# Mutating a minibinder against an S24 family peptidase

The target is an S24 family peptidase from Gammaproteobacteria.

Target sequence: MPILSYVQAGQWREMCEQATAFDGSLEYVAAGVSVGSCAFGLWVRGNSMEPDFKEGDLLIVDPDEAPKAGDFVIAKNGSEEATFKKYRSRGEYDDGRPRFELVPLNDDHETLSTDQTHIAIIGVVVEHRRILKRG

Starting binder sequence: SEERVLRSIEEKARKADEAIAELRRAGPDDPRARELAELHYQALNFLAHRDAERMRDPEIRARILEIARRELESYQGALNQ

Folding the sequences together gives this model.
């Protein structure tokens, strides 16, 4: 599966569904678990998910998984770039649409809610790897 | 293709149907059957609403949303039998 940038991740599910492929210059990684055909890798960026996730860790993301309470997700909320947060379910609105929050593990960052803005879940993090030495 | 997304939603709906049928057989108070039905229904409902929002073909979008509506009705019926 390809390792994407956060901008590419924000567009990945749409491009995968249209059978649009990124060029052959992408870095690739194998999953340690069974994943869907649209799965991708992502490097952790920033500190919003510390202490559990640190910048430079590798995430394997599966867009075909539905999040459950406490799962970790890649999401998009009005920005061109995706973001990495914890999923917290708040049930459903009256019309059946899922209601949820994006929760950073680092308390210095703010929780985002579907009550405040539109949030699209791109995929569920199914594997986390700490890379101790590159190269 | 968008047809592949629809087929994926249909497959998840079949899994939800199986779990809901189990709940109807076991009765609304069976905790394992309730947990399984909830798990599969919520997964189906989440993915259906997310994927319908991305569909450009209005017919495919409507078919996905109809699946979600049907599954909600079936799930609630099993809980309230």

Every structure and effect described here comes from comparing computed models of the complex, and none has been measured.

## Trial 1: Leu47Phe

With Leu47Phe, in the binder's second helix, predicted affinity falls. The leucine rests against Ala66 in a target loop, and the larger ring extends that contact to Asp64 and Glu65. Next door, however, the binder's Phe46 loses touch with the target's Tyr87, Pro98 and Phe100. The extra bulk may gain surface on an acidic loop at the expense of better hydrophobic packing.

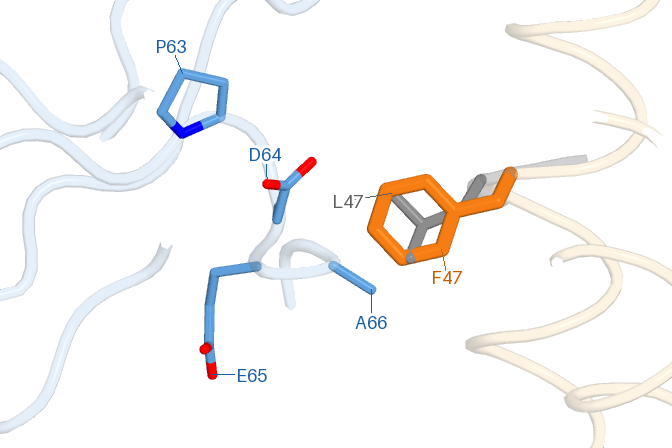
Leu47Phe beside target residues Pro63 to Ala66, with the old side chain in gray, the new one in orange and the target's residues in blue. Dashes in these pictures mark polar contacts in a single prediction; the discussion ignores those that don't recur across predictions.

## Trial 2: His49Phe

His49Phe, also in the second helix, leaves predicted affinity about where it was. Both rings lie against the target's Gly96, Arg97 and Pro98, which suggests that the histidine's flat shape matters more than its polar nitrogens. A salt bridge appears between binder Arg54 and target Glu17 without a net benefit, and the parent sequence keeps its histidine.

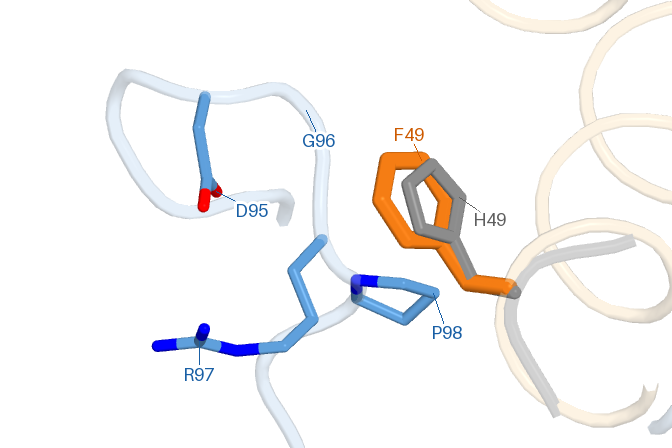
His49Phe with target residues Asp95 to Pro98.

## Trial 3: Tyr41Arg

Tyr41Arg is predicted to impair binding severely. The tyrosine, on the second helix, only grazes the target's Glu92, and on charge alone an arginine might suit that neighbor. Yet the variant cannot be placed on the target with confidence. So light a contact does not explain the loss, though the ring may help support the binder's own fold.

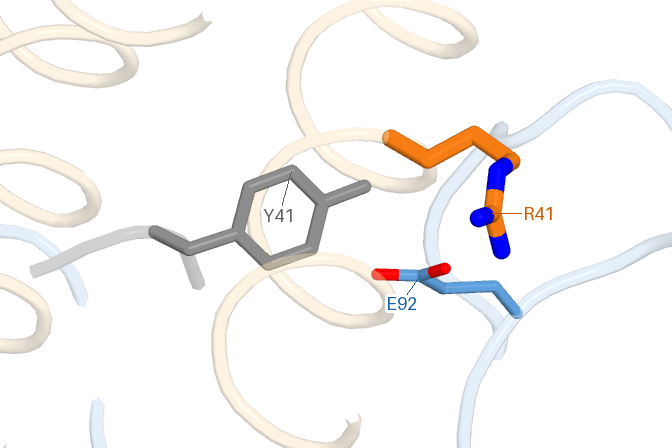
Tyr41Arg near target Glu92, with the variant laid onto the earlier design's pose.

## Trial 4: Phe46Ser

Predicted affinity falls sharply with Phe46Ser. From the second helix, the phenylalanine reaches into a largely hydrophobic patch formed by the target's Pro67, Tyr87, Pro98, Phe100 and Ile121. A small, polar serine can cover little of that surface, and the model no longer settles on a reliable binding arrangement. I read Phe46 as a central anchor.

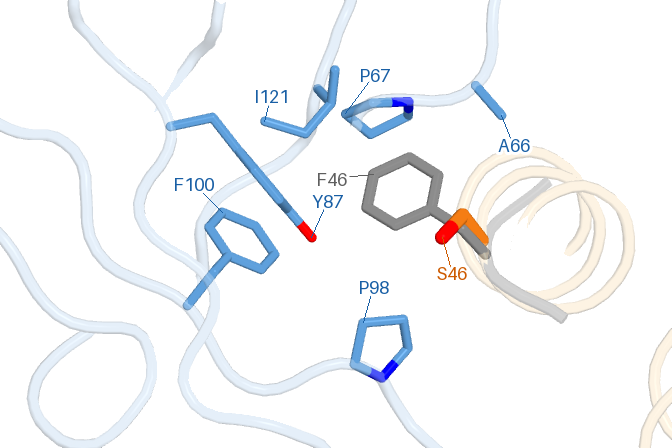
Phe46Ser with target residues Ala66, Pro67, Tyr87, Pro98, Phe100 and Ile121.

## Trial 5: Ala43Arg

Ala43Arg is predicted to improve binding. The alanine, on the second helix, hardly reaches the target's Ala66, whereas arginine lies against it and hydrogen-bonds to the backbone of Asp64. A long side chain with a positive tip plausibly suits this acidic loop. Elsewhere, binder Arg50 gains a hydrogen bond to the backbone of target Ile122, while binder Leu47 eases away from Ala66. This variant becomes the parent sequence.

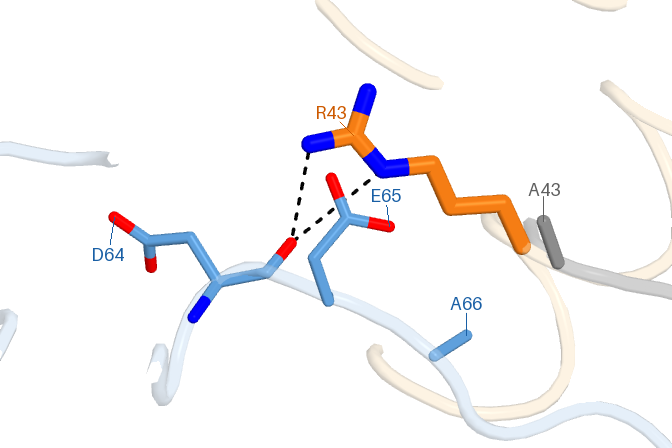
Ala43Arg with target residues Asp64, Glu65 and Ala66.

## Trial 6: Arg4Ile

Arg4Ile, in the first helix, makes no appreciable difference to predicted affinity. Either side chain just brushes the target's Glu17. The arginine forms no salt bridge there, so removing its charge probably costs little. The mutation is not carried forward.

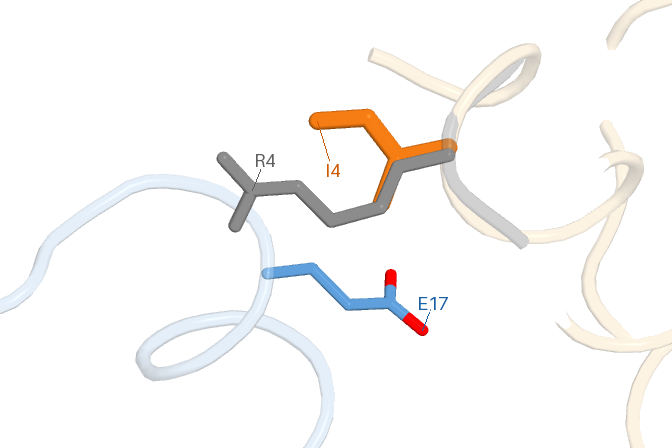
Arg4Ile near target Glu17.

## Trial 7: His49Glu

His49Glu brings a steep fall in predicted affinity. The ring that lay along the target's Gly96, Arg97 and Pro98 is gone, and the modelled complex becomes uncertain. Glutamate might seem a partner for Arg97, but it lacks a broad flat face and may also be repelled by the target's nearby Asp94 and Asp95.

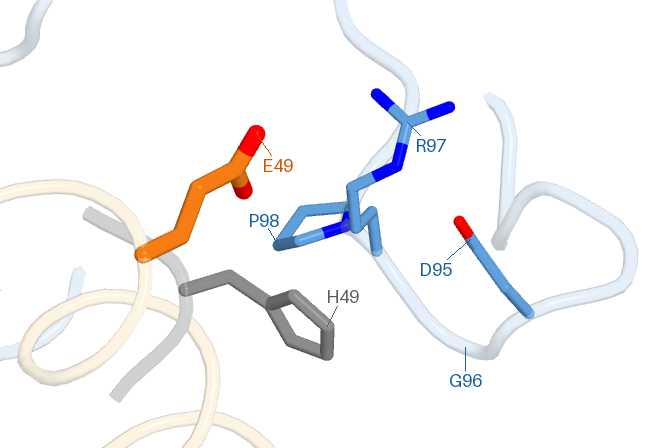
Target residues Asp95 to Pro98 around the His49Glu mutation.

## Trial 8: Leu47Tyr

Leu47Tyr is predicted to impair binding greatly. In the current parent sequence, the leucine only skims the target loop from Pro63 to Ala66, and with tyrosine no dependable placement emerges. As with phenylalanine, crowding is a possible cause, perhaps worsened by a hydroxyl that needs both room and a partner. Without a trustworthy structure, that remains conjecture.

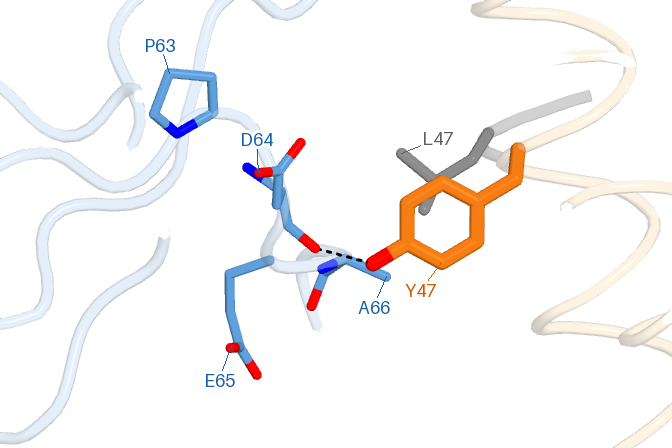
Leu47Tyr with target residues Pro63 to Ala66.

## Trial 9: Leu39Val

Predicted affinity holds steady with Leu39Val. This position on the second helix sits at the fringe of the interface, where leucine and valine alike make only glancing contact with the target's Lys68. Shortening the side chain apparently removes nothing important, and the parent sequence stands.

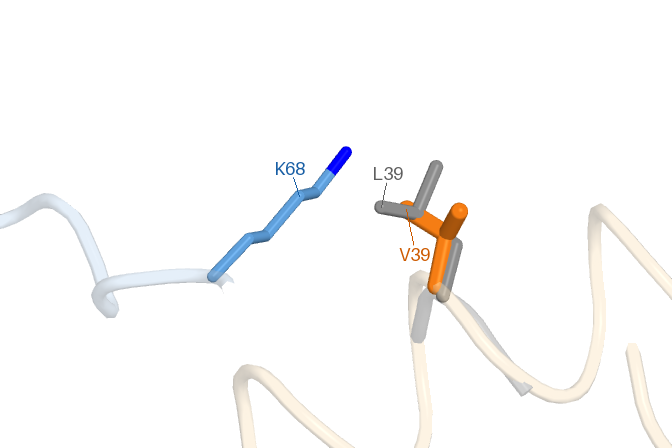
Leu39Val near target Lys68.

## Trial 10: His49Leu

With His49Leu, predicted affinity falls a long way. The branched leucine scarcely meets the target's Gly96, Arg97 and Pro98, where histidine fits closely. Binder Asn45 also loses its hydrogen bond to target Glu92, and Phe46 its contact with target Phe100, although Leu47 now touches target Asp64. Since phenylalanine is tolerated at position 49, hydrophobicity without a ring seems insufficient.

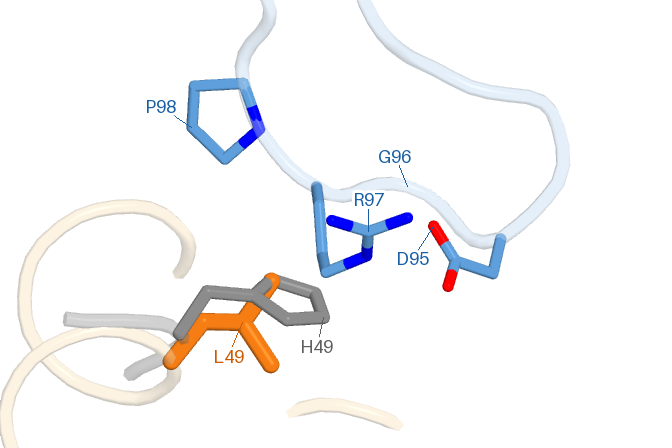
His49Leu alongside target residues Asp95 to Pro98.

## Trial 11: His49Gln

His49Gln, too, is predicted to impair binding heavily. Glutamine keeps contact with the target's Gly96, Arg97 and Pro98, but binder Phe46 parts from target Phe100 and Arg50 loses its bond to the backbone of target Ile122. These changes only partly account for so large an effect. Across the variants at position 49, the simplest inference is that a rigid aromatic ring seats the helix in a way that flexible side chains cannot.

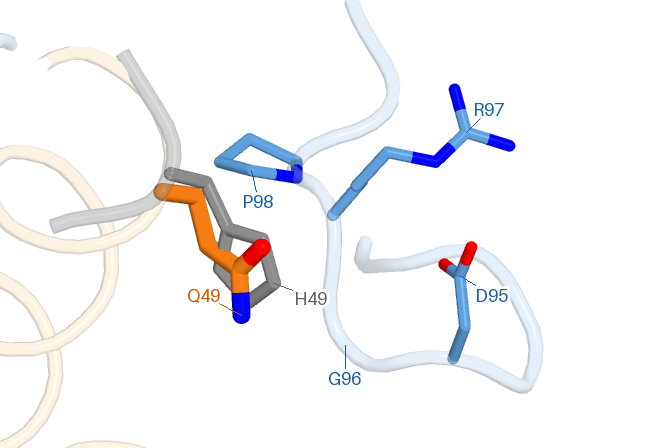
His49Gln next to target residues Asp95 to Pro98.

## Trial 12: Leu72Arg

Predicted affinity rises with Leu72Arg, in the binder's third helix. Leucine makes only marginal contact with the target's Glu92 and Gly96. Arginine forms a salt bridge with Glu92, hydrogen-bonds to the backbones of Tyr93 and Asp94, and lies against Gly96. Its guanidinium group can donate several hydrogen bonds at once, which probably suits this acidic turn.

Binder Tyr41 now also rests against Glu92 and hydrogen-bonds to it, and Leu47 regains its contact with target Ala66. The new parent sequence carries Ala43Arg+Leu72Arg.

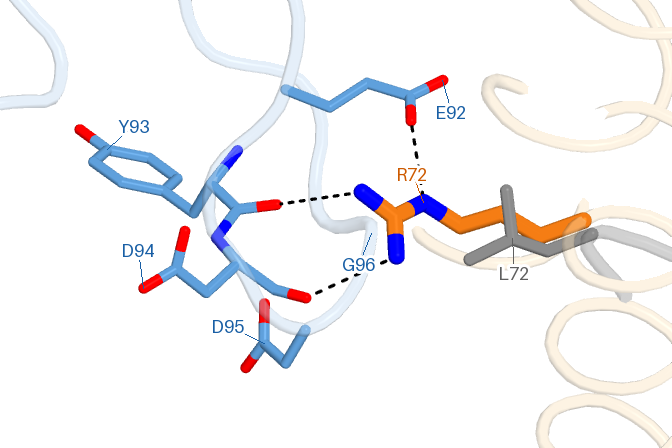
Leu72Arg with target residues Glu92 to Gly96.

## Trial 13: Leu47Phe

Leu47Phe, now on the parent sequence with both arginines, leaves predicted affinity essentially unchanged. The ring again spreads from the target's Ala66 onto Asp64 and Glu65, and binder Phe46 again loses Tyr87 and Pro98, though this time it keeps Phe100. Binder Arg43 also gives up a salt bridge that it makes with target Glu65 in the parent sequence. The added arginines may make the interface more forgiving than in trial 1, but the ring still offers no advantage, and leucine stays.

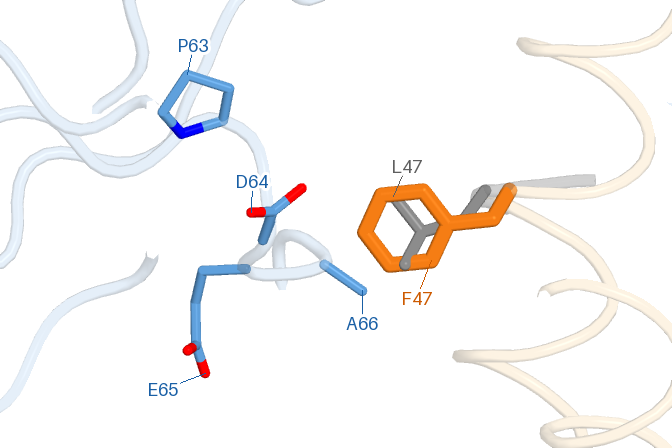
Leu47Phe shown with target residues Pro63 to Ala66.

## Trial 14: Arg54Asn

Arg54Asn has little effect on predicted affinity. The arginine, on the second helix, leans against Arg13 in a target helix, bringing two positive charges together, while asparagine makes no lasting contact with the target. Lost packing and relieved repulsion may roughly cancel. The parent sequence retains Arg54.

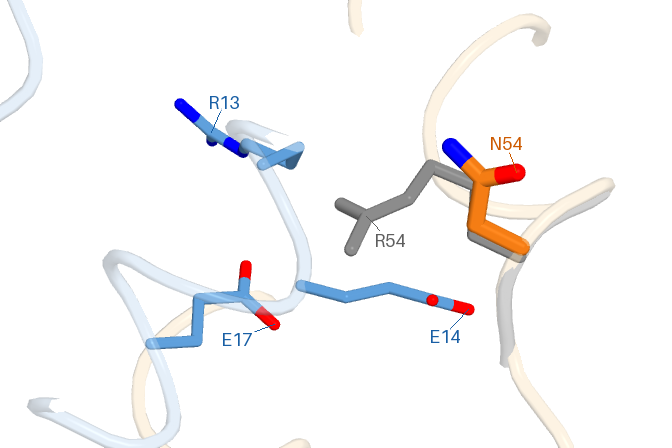
Arg54Asn with target residues Arg13, Glu14 and Glu17.

## Trial 15: Arg56Gln

For Arg56Gln, predicted affinity stays about the same. The position lies in the loop after the binder's second helix, and neither side chain engages the target consistently, so there is presumably little to gain or lose. The mutation is set aside.

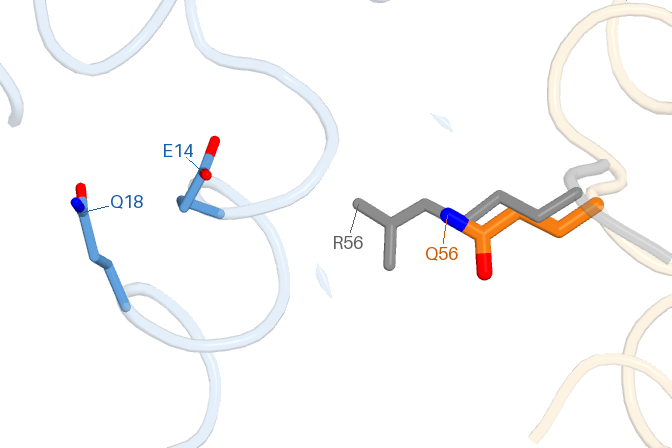
Arg56Gln with target residues Glu14 and Gln18.

## Trial 16: Arg72Tyr

Arg72Tyr is predicted to impair binding. Tyrosine finds no stable contact with the target, giving up the salt bridge to Glu92, the backbone hydrogen bonds to Tyr93 and Asp94, and the contact with Gly96. Binder Tyr41 also loses its hold on Glu92. Both leucine and tyrosine fare worse than arginine here, which points to charge and hydrogen bonding rather than bulk. Arg72 is kept.

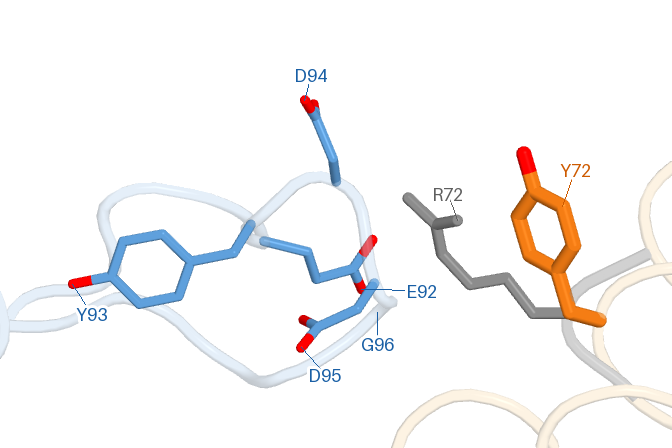
Arg72Tyr with target residues Glu92 to Gly96.

## The final design and what the target favors

The best design is Ala43Arg+Leu72Arg, from trial 12. Its predicted affinity is far higher than that of the starting binder, and its interface is modelled with confidence.

Final binder sequence: SEERVLRSIEEKARKADEAIAELRRAGPDDPRARELAELHYQRLNFLAHRDAERMRDPEIRARILEIARRERESYQGALNQ

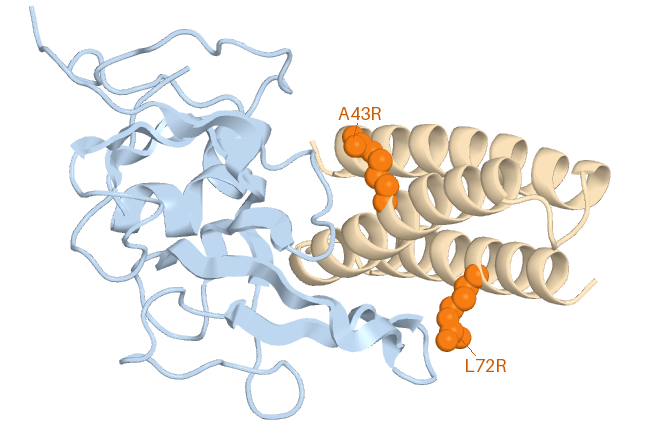
The whole final complex, with the target in pale blue, the binder in pale orange and the side chains that differ from the start as orange spheres.

The predictions favor an interface built on two rings in the binder's second helix. Position 46 needs a large hydrophobic side chain, here phenylalanine, for the target patch around Pro67, Tyr87, Pro98, Phe100 and Ile121. Position 49 needs a flat aromatic ring, histidine or phenylalanine, against the target's Gly96 to Pro98.

Around this core, the models favor arginines that reach acidic stretches of the target and bond to their backbone: Arg43 at Asp64 and Glu65, and Arg72 at Glu92 to Asp94. The binder's Tyr41 and Asn45 also hydrogen-bond to Glu92. Further modelled links, untested by mutation, join binder Ser1 to target Glu17, Arg50 to the backbones of Pro63 and Ile121, Asp51 to Arg13, and Glu53 to His118.

The predictions argue against shrinking Phe46 to serine, removing the ring at 49, or replacing Arg72 with an uncharged residue such as leucine or tyrosine. Position 47 is best left as leucine, since aromatic rings there are neutral at best, and a nearby acid does not justify trading Tyr41 for arginine. Binder positions 4, 39, 54 and 56 tolerate the mutations tried, with no predicted gain.